# A helical minibinder against a Verrucomicrobiota four-helix bundle

The surface this binder covers is a largely helical face of a four-helix bundle protein from Verrucomicrobiota. Leucine, valine, alanine and glycine form a nonpolar stretch, with charged and amide side chains around it. The 86-residue minibinder lies against it mainly through its third and fourth helices.

Target sequence: MPFSHEKLIVYQKSIHFVGWTKELLDSLPSGSYNIRNQFERASMSIPLNIAEGNGKFSDKDRCRFFQVAHGSALECAACLDVLVAQKYKEADQVKSGKDLLTEIVNLIYGLLKRFDSFLVSEEQNSYGYEEGDYEED

Starting binder sequence: MLKKRFEELYEKSSPEEQKAIRKIEKKVKEIRRELREEGLPSGLVDIHFRRLALAGLQFLRSGDKKAADIFFKRIPKTIKRFFANN

Modelled complex:
């Protein structure tokens, strides 16, 4: 039986991260529109995909959504680096968010390992330009 | 779907931008090899490269070339940081 996503520590932390990102972004000037939009989409993707994966019947489907959440957490980390590099924020202003993202990434990876993820299989990650997989178009 | 969206935007990029993206992909593949040699998880590296590269391409489409450049150059470090700090 699937377990409630509300009881997952990683879901709780990802919701906390979304709240943290909203406060961070509220102080940004209008010239930061593109990075704001990218970051907001990525941050919301984390808890939404954790919740959706938690509700799936099959381990394959669960892991597919958990992979999206994992990648979205990495995207958030890169967005924070862009905010600092563009001088919208100082490094210490994003540190707690990056620490939280590290915890989230590690917890998502634990979920993937629990469900015998195909993540360790390079063949399951093929997107058509792996060596030997170019029979598409 | 990620592959097709990535390739659509990649094909609209200039030859110079495509070359820069390929250089970053090469660095990411070397990180995957290093992780595998250390017995660390490496299976998500290519998917994460494509997701991050797609995000950088979206900055290019919106005309924010400076953000795109910063984002692309951070991809290898972002991937390495998450896996090396476990």
């Amino acid at each position: 039986m699937p377990f409630s996503h509300e009881k997952l520590i990683v879901y709780q932390k990802s919701i906390h991260f979304v709240g943290w990102t909203k406060e961070l972004l509220d102080s940004l000037p209008s010239g930061s529109y593109n990075i704001r939009n990218q970051f907001e989409r990525a941050s919301m993707s984390i808890p939404l995909n954790i919740a959706e994966g938690n509700g799936k019947f099959s381990d394959k489907d669960r892991c597919r959504f958990f992979q999206v959440a994992h990648g979205s957490a990495l995207e958030c980390a890169a967005c924070l680096d862009v905010l600092v590099a563009q001088k919208y924020k100082e490094a210490d202003q994003v540190k707690s968010g990056k620490d939280l993202l590290t915890e989230i990434v590690n917890l998502i990876y634990g979920l993937l390992k629990r469900f015998d993820s195909f993540l360790v299989s390079e063949e399951q990650n093929s997107y058509g330009y792996e060596e030997g997989d170019y029979e598409e178009d | 779907m990620l592959k097709k969206r990535f390739e659509e935007l990649y094909e609209k990029s200039s030859p110079e931008e495509q070359k820069a993206i390929r250089k970053i992909e090469k660095k990411v593949k070397e990180i995957r090899r290093e992780l595998r040699e250390e017995g660390l998880p490496s299976g998500l590296v290519d998917i994460h490269f494509r997701r991050l590269a797609l995000a950088g391409l979206q900055f290019l489409r919106s005309g924010d070339k400076k953000a795109a450049d910063i984002f692309f150059k951070r991809i290898p470090k972002t991937i390495k940081r998450f896996f090396a700090n476990n």

All structures and binding outcomes here come from computation, and none from experiment. Each round is compared with the parent sequence, meaning the best design up to that point. Target residues are always marked as such, and all others belong to the binder.

## Round 1: E25→I/R32→V

Together, E25→I and R32→V are predicted to destabilize the complex. Both sit in helix 2, where E25 has no lasting contact with the target and R32 forms a salt bridge with target E122. Valine cannot keep that bridge, but the variant cannot be placed reliably on the target, and the two effects cannot be separated. Neither substitution is kept.

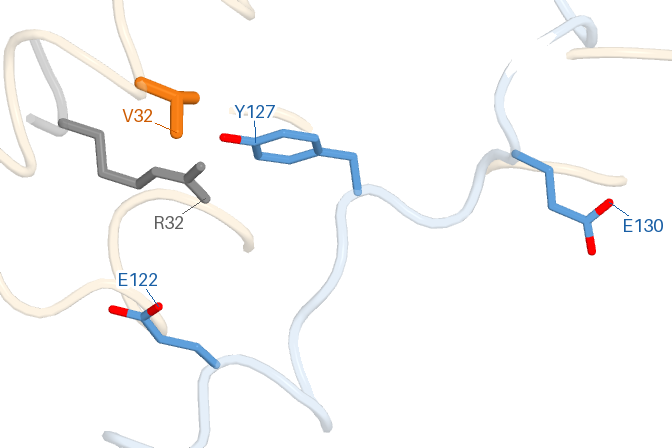
R32→V, with the old side chain in gray, the new one in orange, and target E122, Y127 and E130 in blue. Dashes in these pictures mark polar contacts in a single prediction; some don't hold up in repeat predictions, and the text doesn't count them.

## Round 2: K3→R

K3→R leaves predicted stability about where it was and is not adopted. In helix 1, the lysine only grazes target Y129, and the arginine finds no consistent partner. Keeping the same charge at so peripheral a site probably changes little.

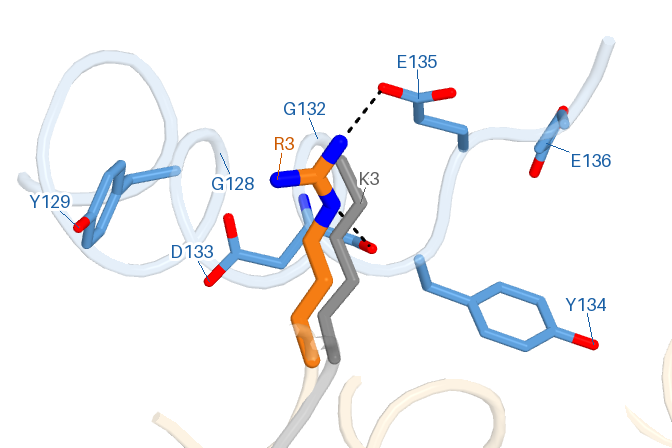
K3→R, shown with target residues including Y129, D133 and Y134.

## Round 3: F59→Y/F71→M

The pair F59→Y/F71→M is predicted to destabilize the complex severely and is dropped. F59 in helix 3 rests against target N34, I35 and Q38, while F71 in helix 4 covers target A78 and V82. The variant has no dependable binding geometry. A buried hydroxyl could be costly, as could trading a rigid ring for a flexible chain, and either or both may be responsible.

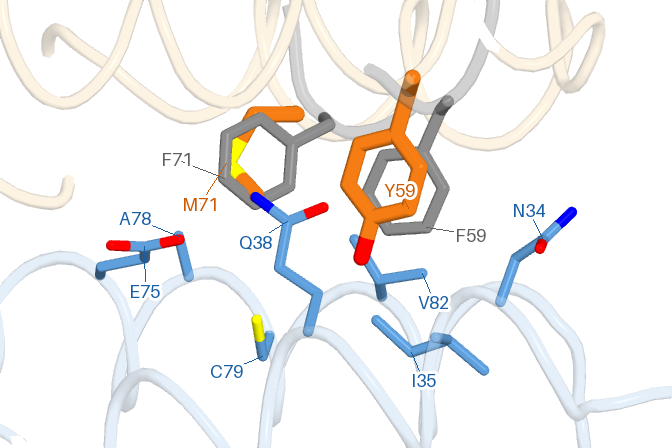
F59→Y/F71→M, with target N34, I35, Q38, A78 and V82.

## Round 4: R50→Y/D64→T

R50→Y/D64→T is predicted to destabilize the complex, so the parent sequence stands. R50 in helix 3 lies against target Y129 and hydrogen-bonds to it, whereas the loop residue D64 only brushes target N34 and Q86. Losing the arginine is a plausible cause, but the variant's placement is uncertain and the loop change could also matter.

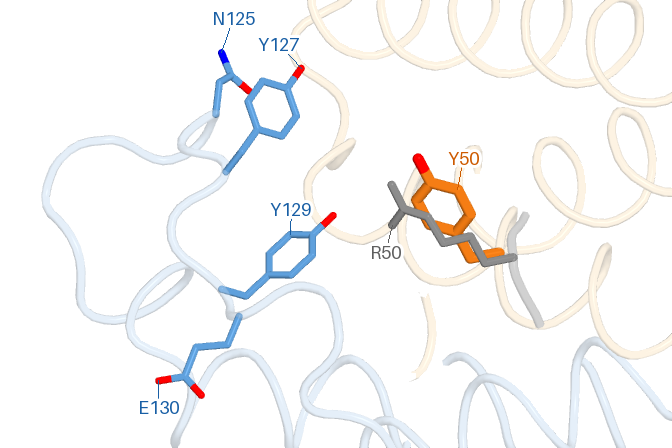
R50→Y, with target N125, Y127, Y129 and E130.

## Round 5: L52→Q

On its own, L52→Q is predicted to destabilize the complex greatly, and leucine stays. From helix 3, L52 packs against target L74 and E75; with glutamine, no convincing arrangement emerges. The likely difficulty is that a polar amide must give up water to occupy a site suited to hydrocarbon.

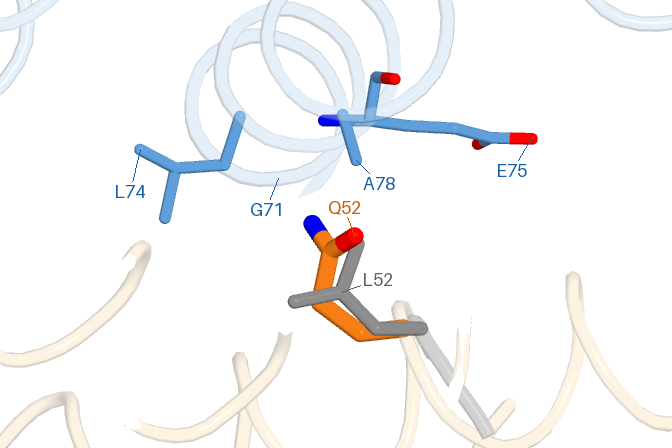
L52→Q, with target G71, L74, E75 and A78.

## Round 6: S62→R

S62→R is predicted to stabilize the complex and enters the parent sequence. The serine in helix 3 hydrogen-bonds to target N34. Arginine instead lies against that asparagine and hydrogen-bonds to target Q38. The binder shifts, and A55 loses its backbone hydrogen bond to the same glutamine. The longer reach appears to outweigh both that loss and the nearby positive charge of target R41.

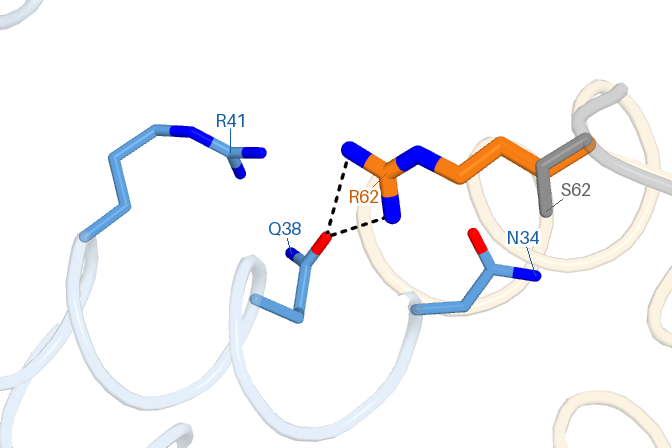
S62→R, with target N34, Q38 and R41.

## Round 7: R32→N

A large destabilization is predicted for R32→N, which is discarded. In the current parent sequence, R32 no longer holds its salt bridge or any other persistent target contact, yet the asparagine variant has no well-defined position on the target. The contacts do not explain this. Since round 1 also replaced R32, an indirect role in supporting the binder's fold is possible.

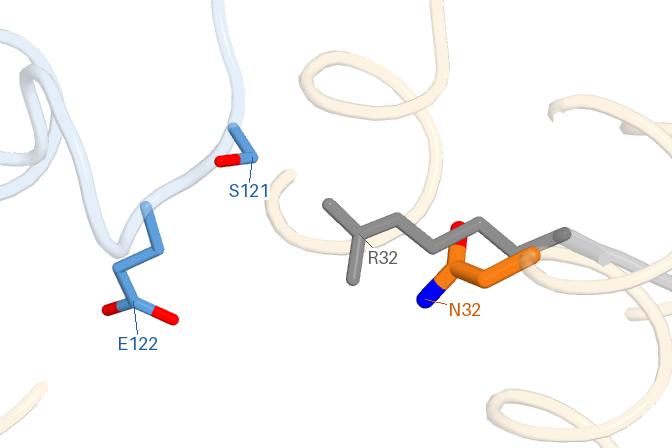
R32→N, with target S121 and E122.

## Round 8: M1→E

With M1→E, the complex is predicted to be about as stable as before, and methionine remains. Neither residue engages the target consistently from this terminal position. The binder moves and L52 loses its packing against target L74, apparently at little net cost.

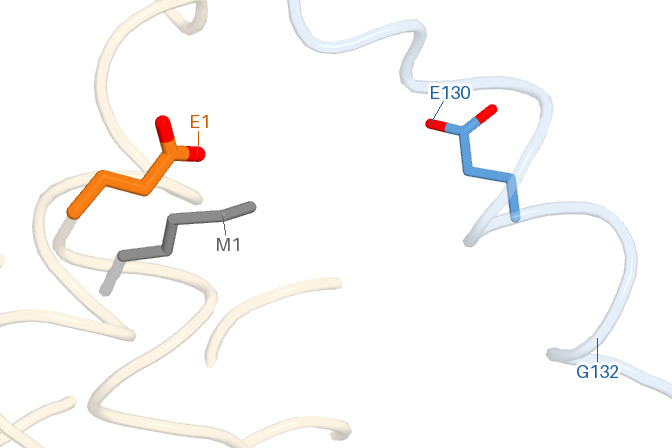
M1→E, with target E130 and G132.

## Round 9: R51→N

R51→N is predicted to destabilize the complex and is set aside. R51 in helix 3 lies over target G71, while asparagine makes no sustained contact. Glycine leaves room on a helix surface that a long side chain can cover, and asparagine is probably too short. The shifted binder regains the backbone hydrogen bond from A55 to target Q38, but this does not compensate.

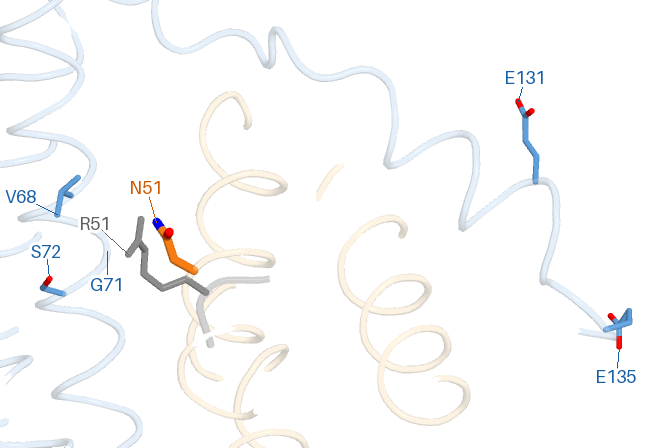
R51→N, with target residues including V68, G71 and S72.

## Round 10: R74→N

The predicted effect of R74→N is essentially neutral, and the parent sequence is unchanged. Arginine in helix 4 leans on target D81, which asparagine scarcely reaches. Elsewhere, F83 gains packing with target L74, while L44, L52 and I70 lose theirs with target L119, L74 and Q86, respectively. The arginine's contact seems dispensable in this setting.

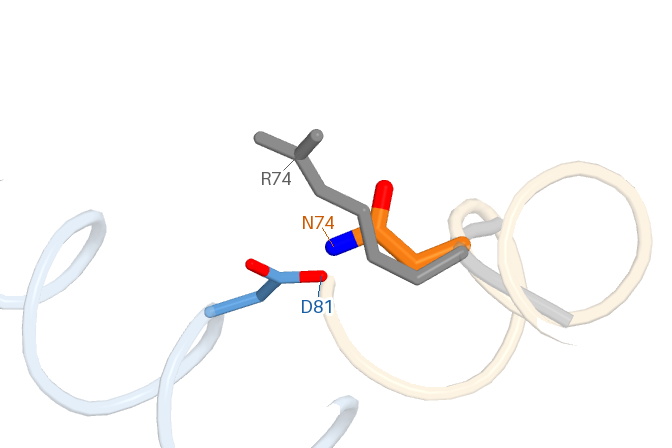
R74→N, with target D81.

## Round 11: F59→P/R81→F

Combining F59→P with R81→F is predicted to destabilize the complex sharply, and neither is retained. F59 covers target I35 and Q38, and R81 in helix 4 hydrogen-bonds to target T102 near target K98. The variant yields no trustworthy model of the interface. Proline is the natural suspect, since it removes an aromatic ring and a backbone amide hydrogen within helix 3, but its effect is not isolated.

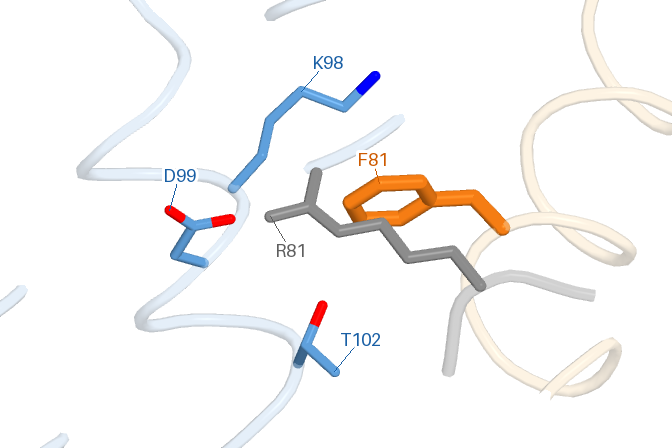
R81→F, with target K98, D99 and T102.

## Round 12: R81→H

R81→H is predicted to stabilize the complex substantially and is carried forward. The arginine, which no longer has its initial salt bridge to target D81, bonds to target T102 while holding a positive charge close to target K98. Histidine, shorter and mostly uncharged, only skims that threonine. Relief of repulsion is probably worth more than the lost hydrogen bond. Phenylalanine also removed the charge in round 11, where the proline may have hidden any benefit.

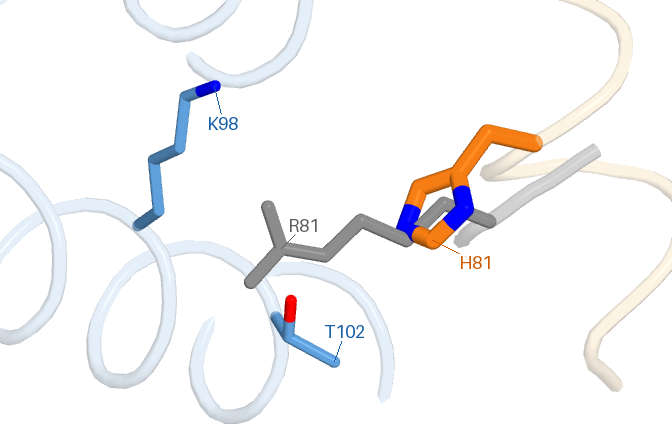
R81→H, with target K98 and T102.

## Round 13: K66→E

The charge reversal K66→E is predicted to destabilize the complex, so lysine stays. Both side chains make only glancing contact with target Q86 from helix 4, which leaves the outcome unexplained. Longer-range electrostatics could contribute.

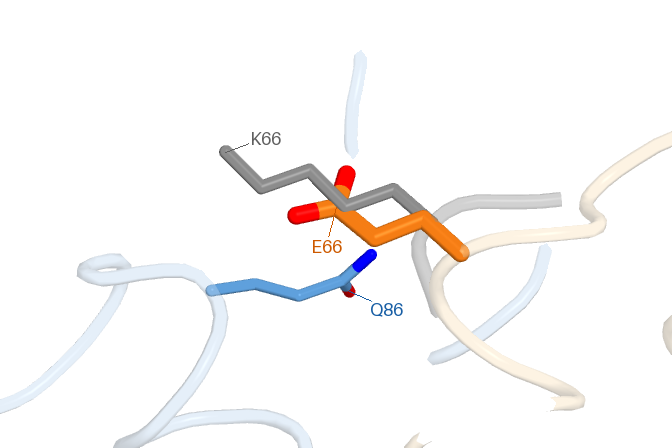
K66→E, with target Q86.

## Round 14: Q18→R/A67→L

Q18→R/A67→L is predicted to destabilize the complex strongly and is not taken up. Position 18 in helix 2 has no regular target partner before or after. In helix 4, A67 lightly touches target V82 and Q86, whereas leucine packs against target N34 and I35.

As the binder shifts, A55 moves from target E75 to target Q38, and D64 gains a hydrogen bond to target N34. Both Q58 and R62 lose hydrogen bonds to target Q38. Those losses may contribute, though neither substitution can be blamed alone.

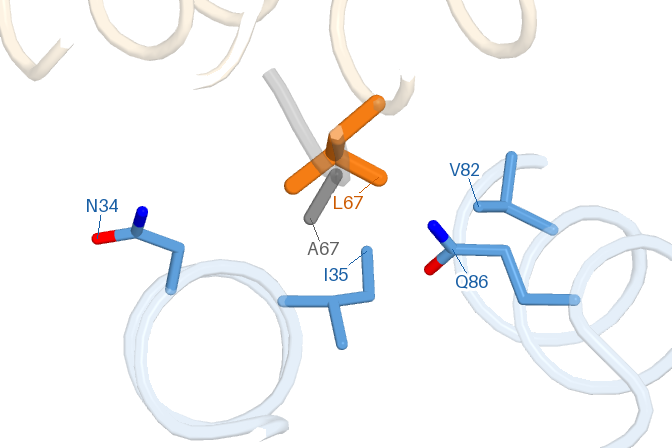
A67→L, with target N34, I35, V82 and Q86.

## Round 15: I47→Q/A67→L

I47→Q/A67→L is predicted to stabilize the complex, and both substitutions join the parent sequence. Position 47 in helix 3 remains in marginal contact with target Q67. Binder L67 again reaches target N34 and I35, with the same changes at A55 and D64, and F83 now packs against target L74. R62 loses its hydrogen bond to target Q38 but also escapes the like charge of target R41.

Unlike in round 14, Q58 keeps its hydrogen bond. Leucine makes the same contacts in both rounds, so the accompanying substitution appears to matter, although neither partner's own contacts show why.

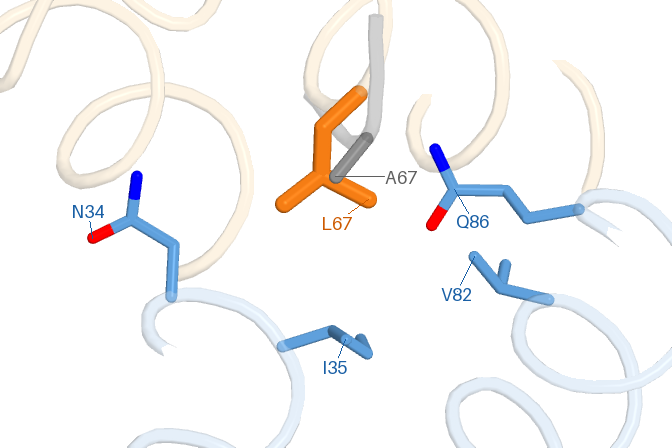
A67→L, shown alongside target N34, I35, V82 and Q86.

## Round 16: L2→F/R5→Y

For L2→F/R5→Y, the prediction is a marked destabilization, and both are dropped. L2 in helix 1 rests on target E131, a contact that phenylalanine does not maintain, while position 5 has no settled contact in either form. The binder shifts and L44 loses its packing with target L119. The aromatic rings may disturb how helix 1 sits, but their separate effects are unknown.

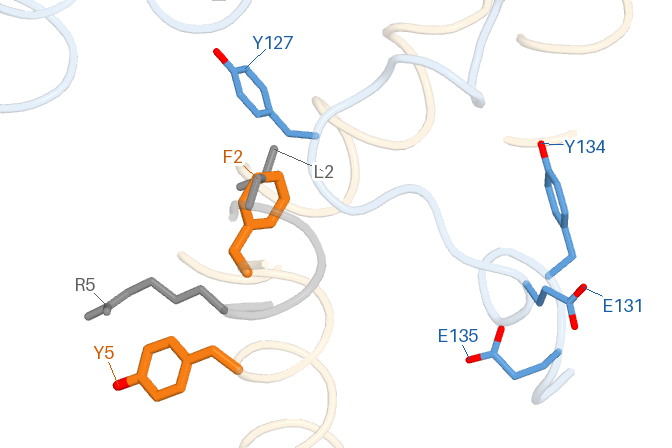
L2→F/R5→Y, with target Y127, E131, Y134 and E135.

## Round 17: L52→Y

L52→Y is predicted to destabilize the complex severely and is rejected. Leucine here packs against target E75, and the tyrosine variant cannot be positioned with confidence. Taken with the glutamine of round 5, this suggests a site that needs a nonpolar side chain of moderate size, with little tolerance for a polar tip or a bulky ring.

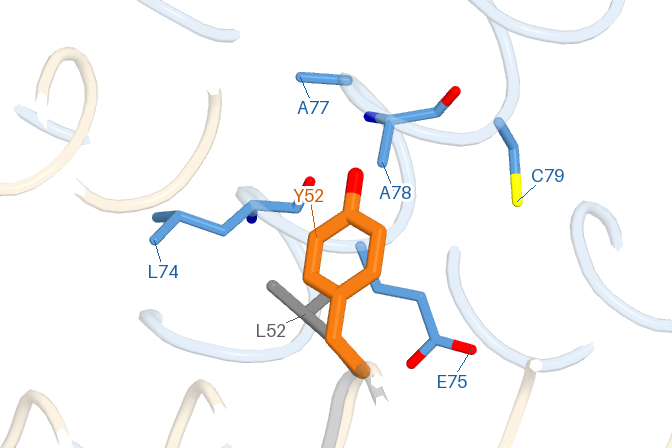
L52→Y laid onto the earlier design's pose, with target L74, E75, A77, A78 and C79.

## Round 18: F82→I

F82→I is predicted to destabilize the complex greatly, so phenylalanine is kept. Its ring in helix 4 spans target L74, A77 and V105, and isoleucine misses the alanine. The binder also shifts: L44 and R74 lose packing with target L119 and D81, respectively, and R62 approaches target R41 again. Hydrophobicity alone seems insufficient here without the breadth of the ring.

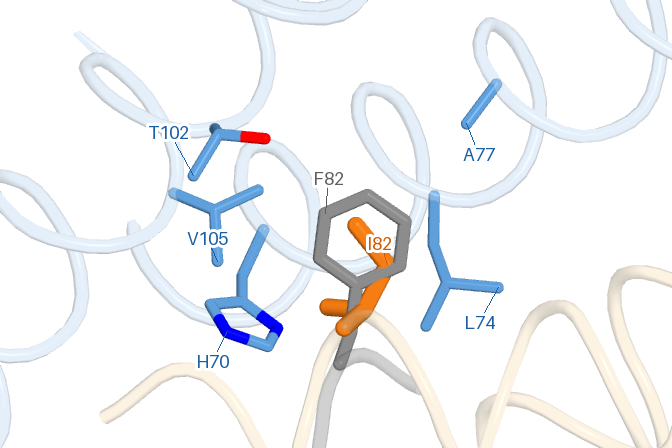
F82→I, with target H70, L74, A77, T102 and V105.

## The resulting design: I47→Q/S62→R/A67→L/R81→H

The best design is the parent sequence established in round 15. Its complex is predicted to be far more stable than the starting one, and its interface is modelled with confidence.

Final binder sequence: MLKKRFEELYEKSSPEEQKAIRKIEKKVKEIRRELREEGLPSGLVDQHFRRLALAGLQFLRRGDKKLADIFFKRIPKTIKHFFANN

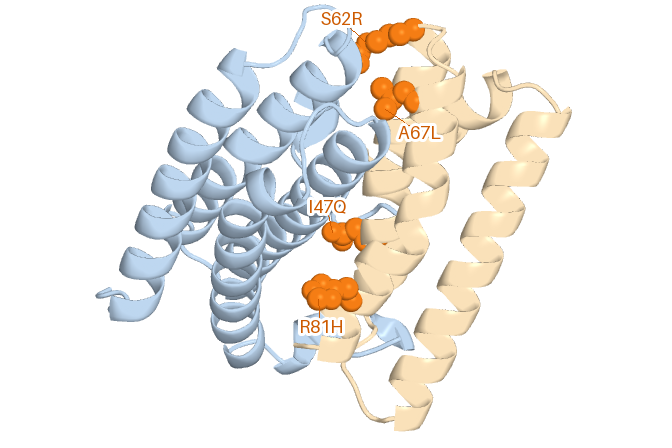
The whole final complex, with the target in pale blue, the binder in pale orange, and the side chains that differ from the start as orange spheres.

## What this target wants from a binder

The predictions favor a closely fitted nonpolar core on helices 3 and 4. The clearest cases are leucine at 52, against target E75, and phenylalanine at 82, across target L74, A77 and V105. F59 and L67 cover target N34 and I35, and F71 covers target A78 and V82, though these positions were changed only in pairs. L44, H48, I70, T78 and F83 also contribute modelled contacts but were never varied.

Around that core, the predictions favor long side chains at 51 and 62, where arginine serves, and a mostly neutral histidine at 81, near target K98. They also favor keeping R32 and K66, for reasons the contacts do not reveal, and support L67 in combination with Q47. Position 74 tolerates asparagine.

The changes to avoid, on these predictions, are a polar or oversized residue at 52, a smaller aliphatic residue at 82, positive charge beside target K98, paired aromatics at 2 and 5, and probably proline within helix 3.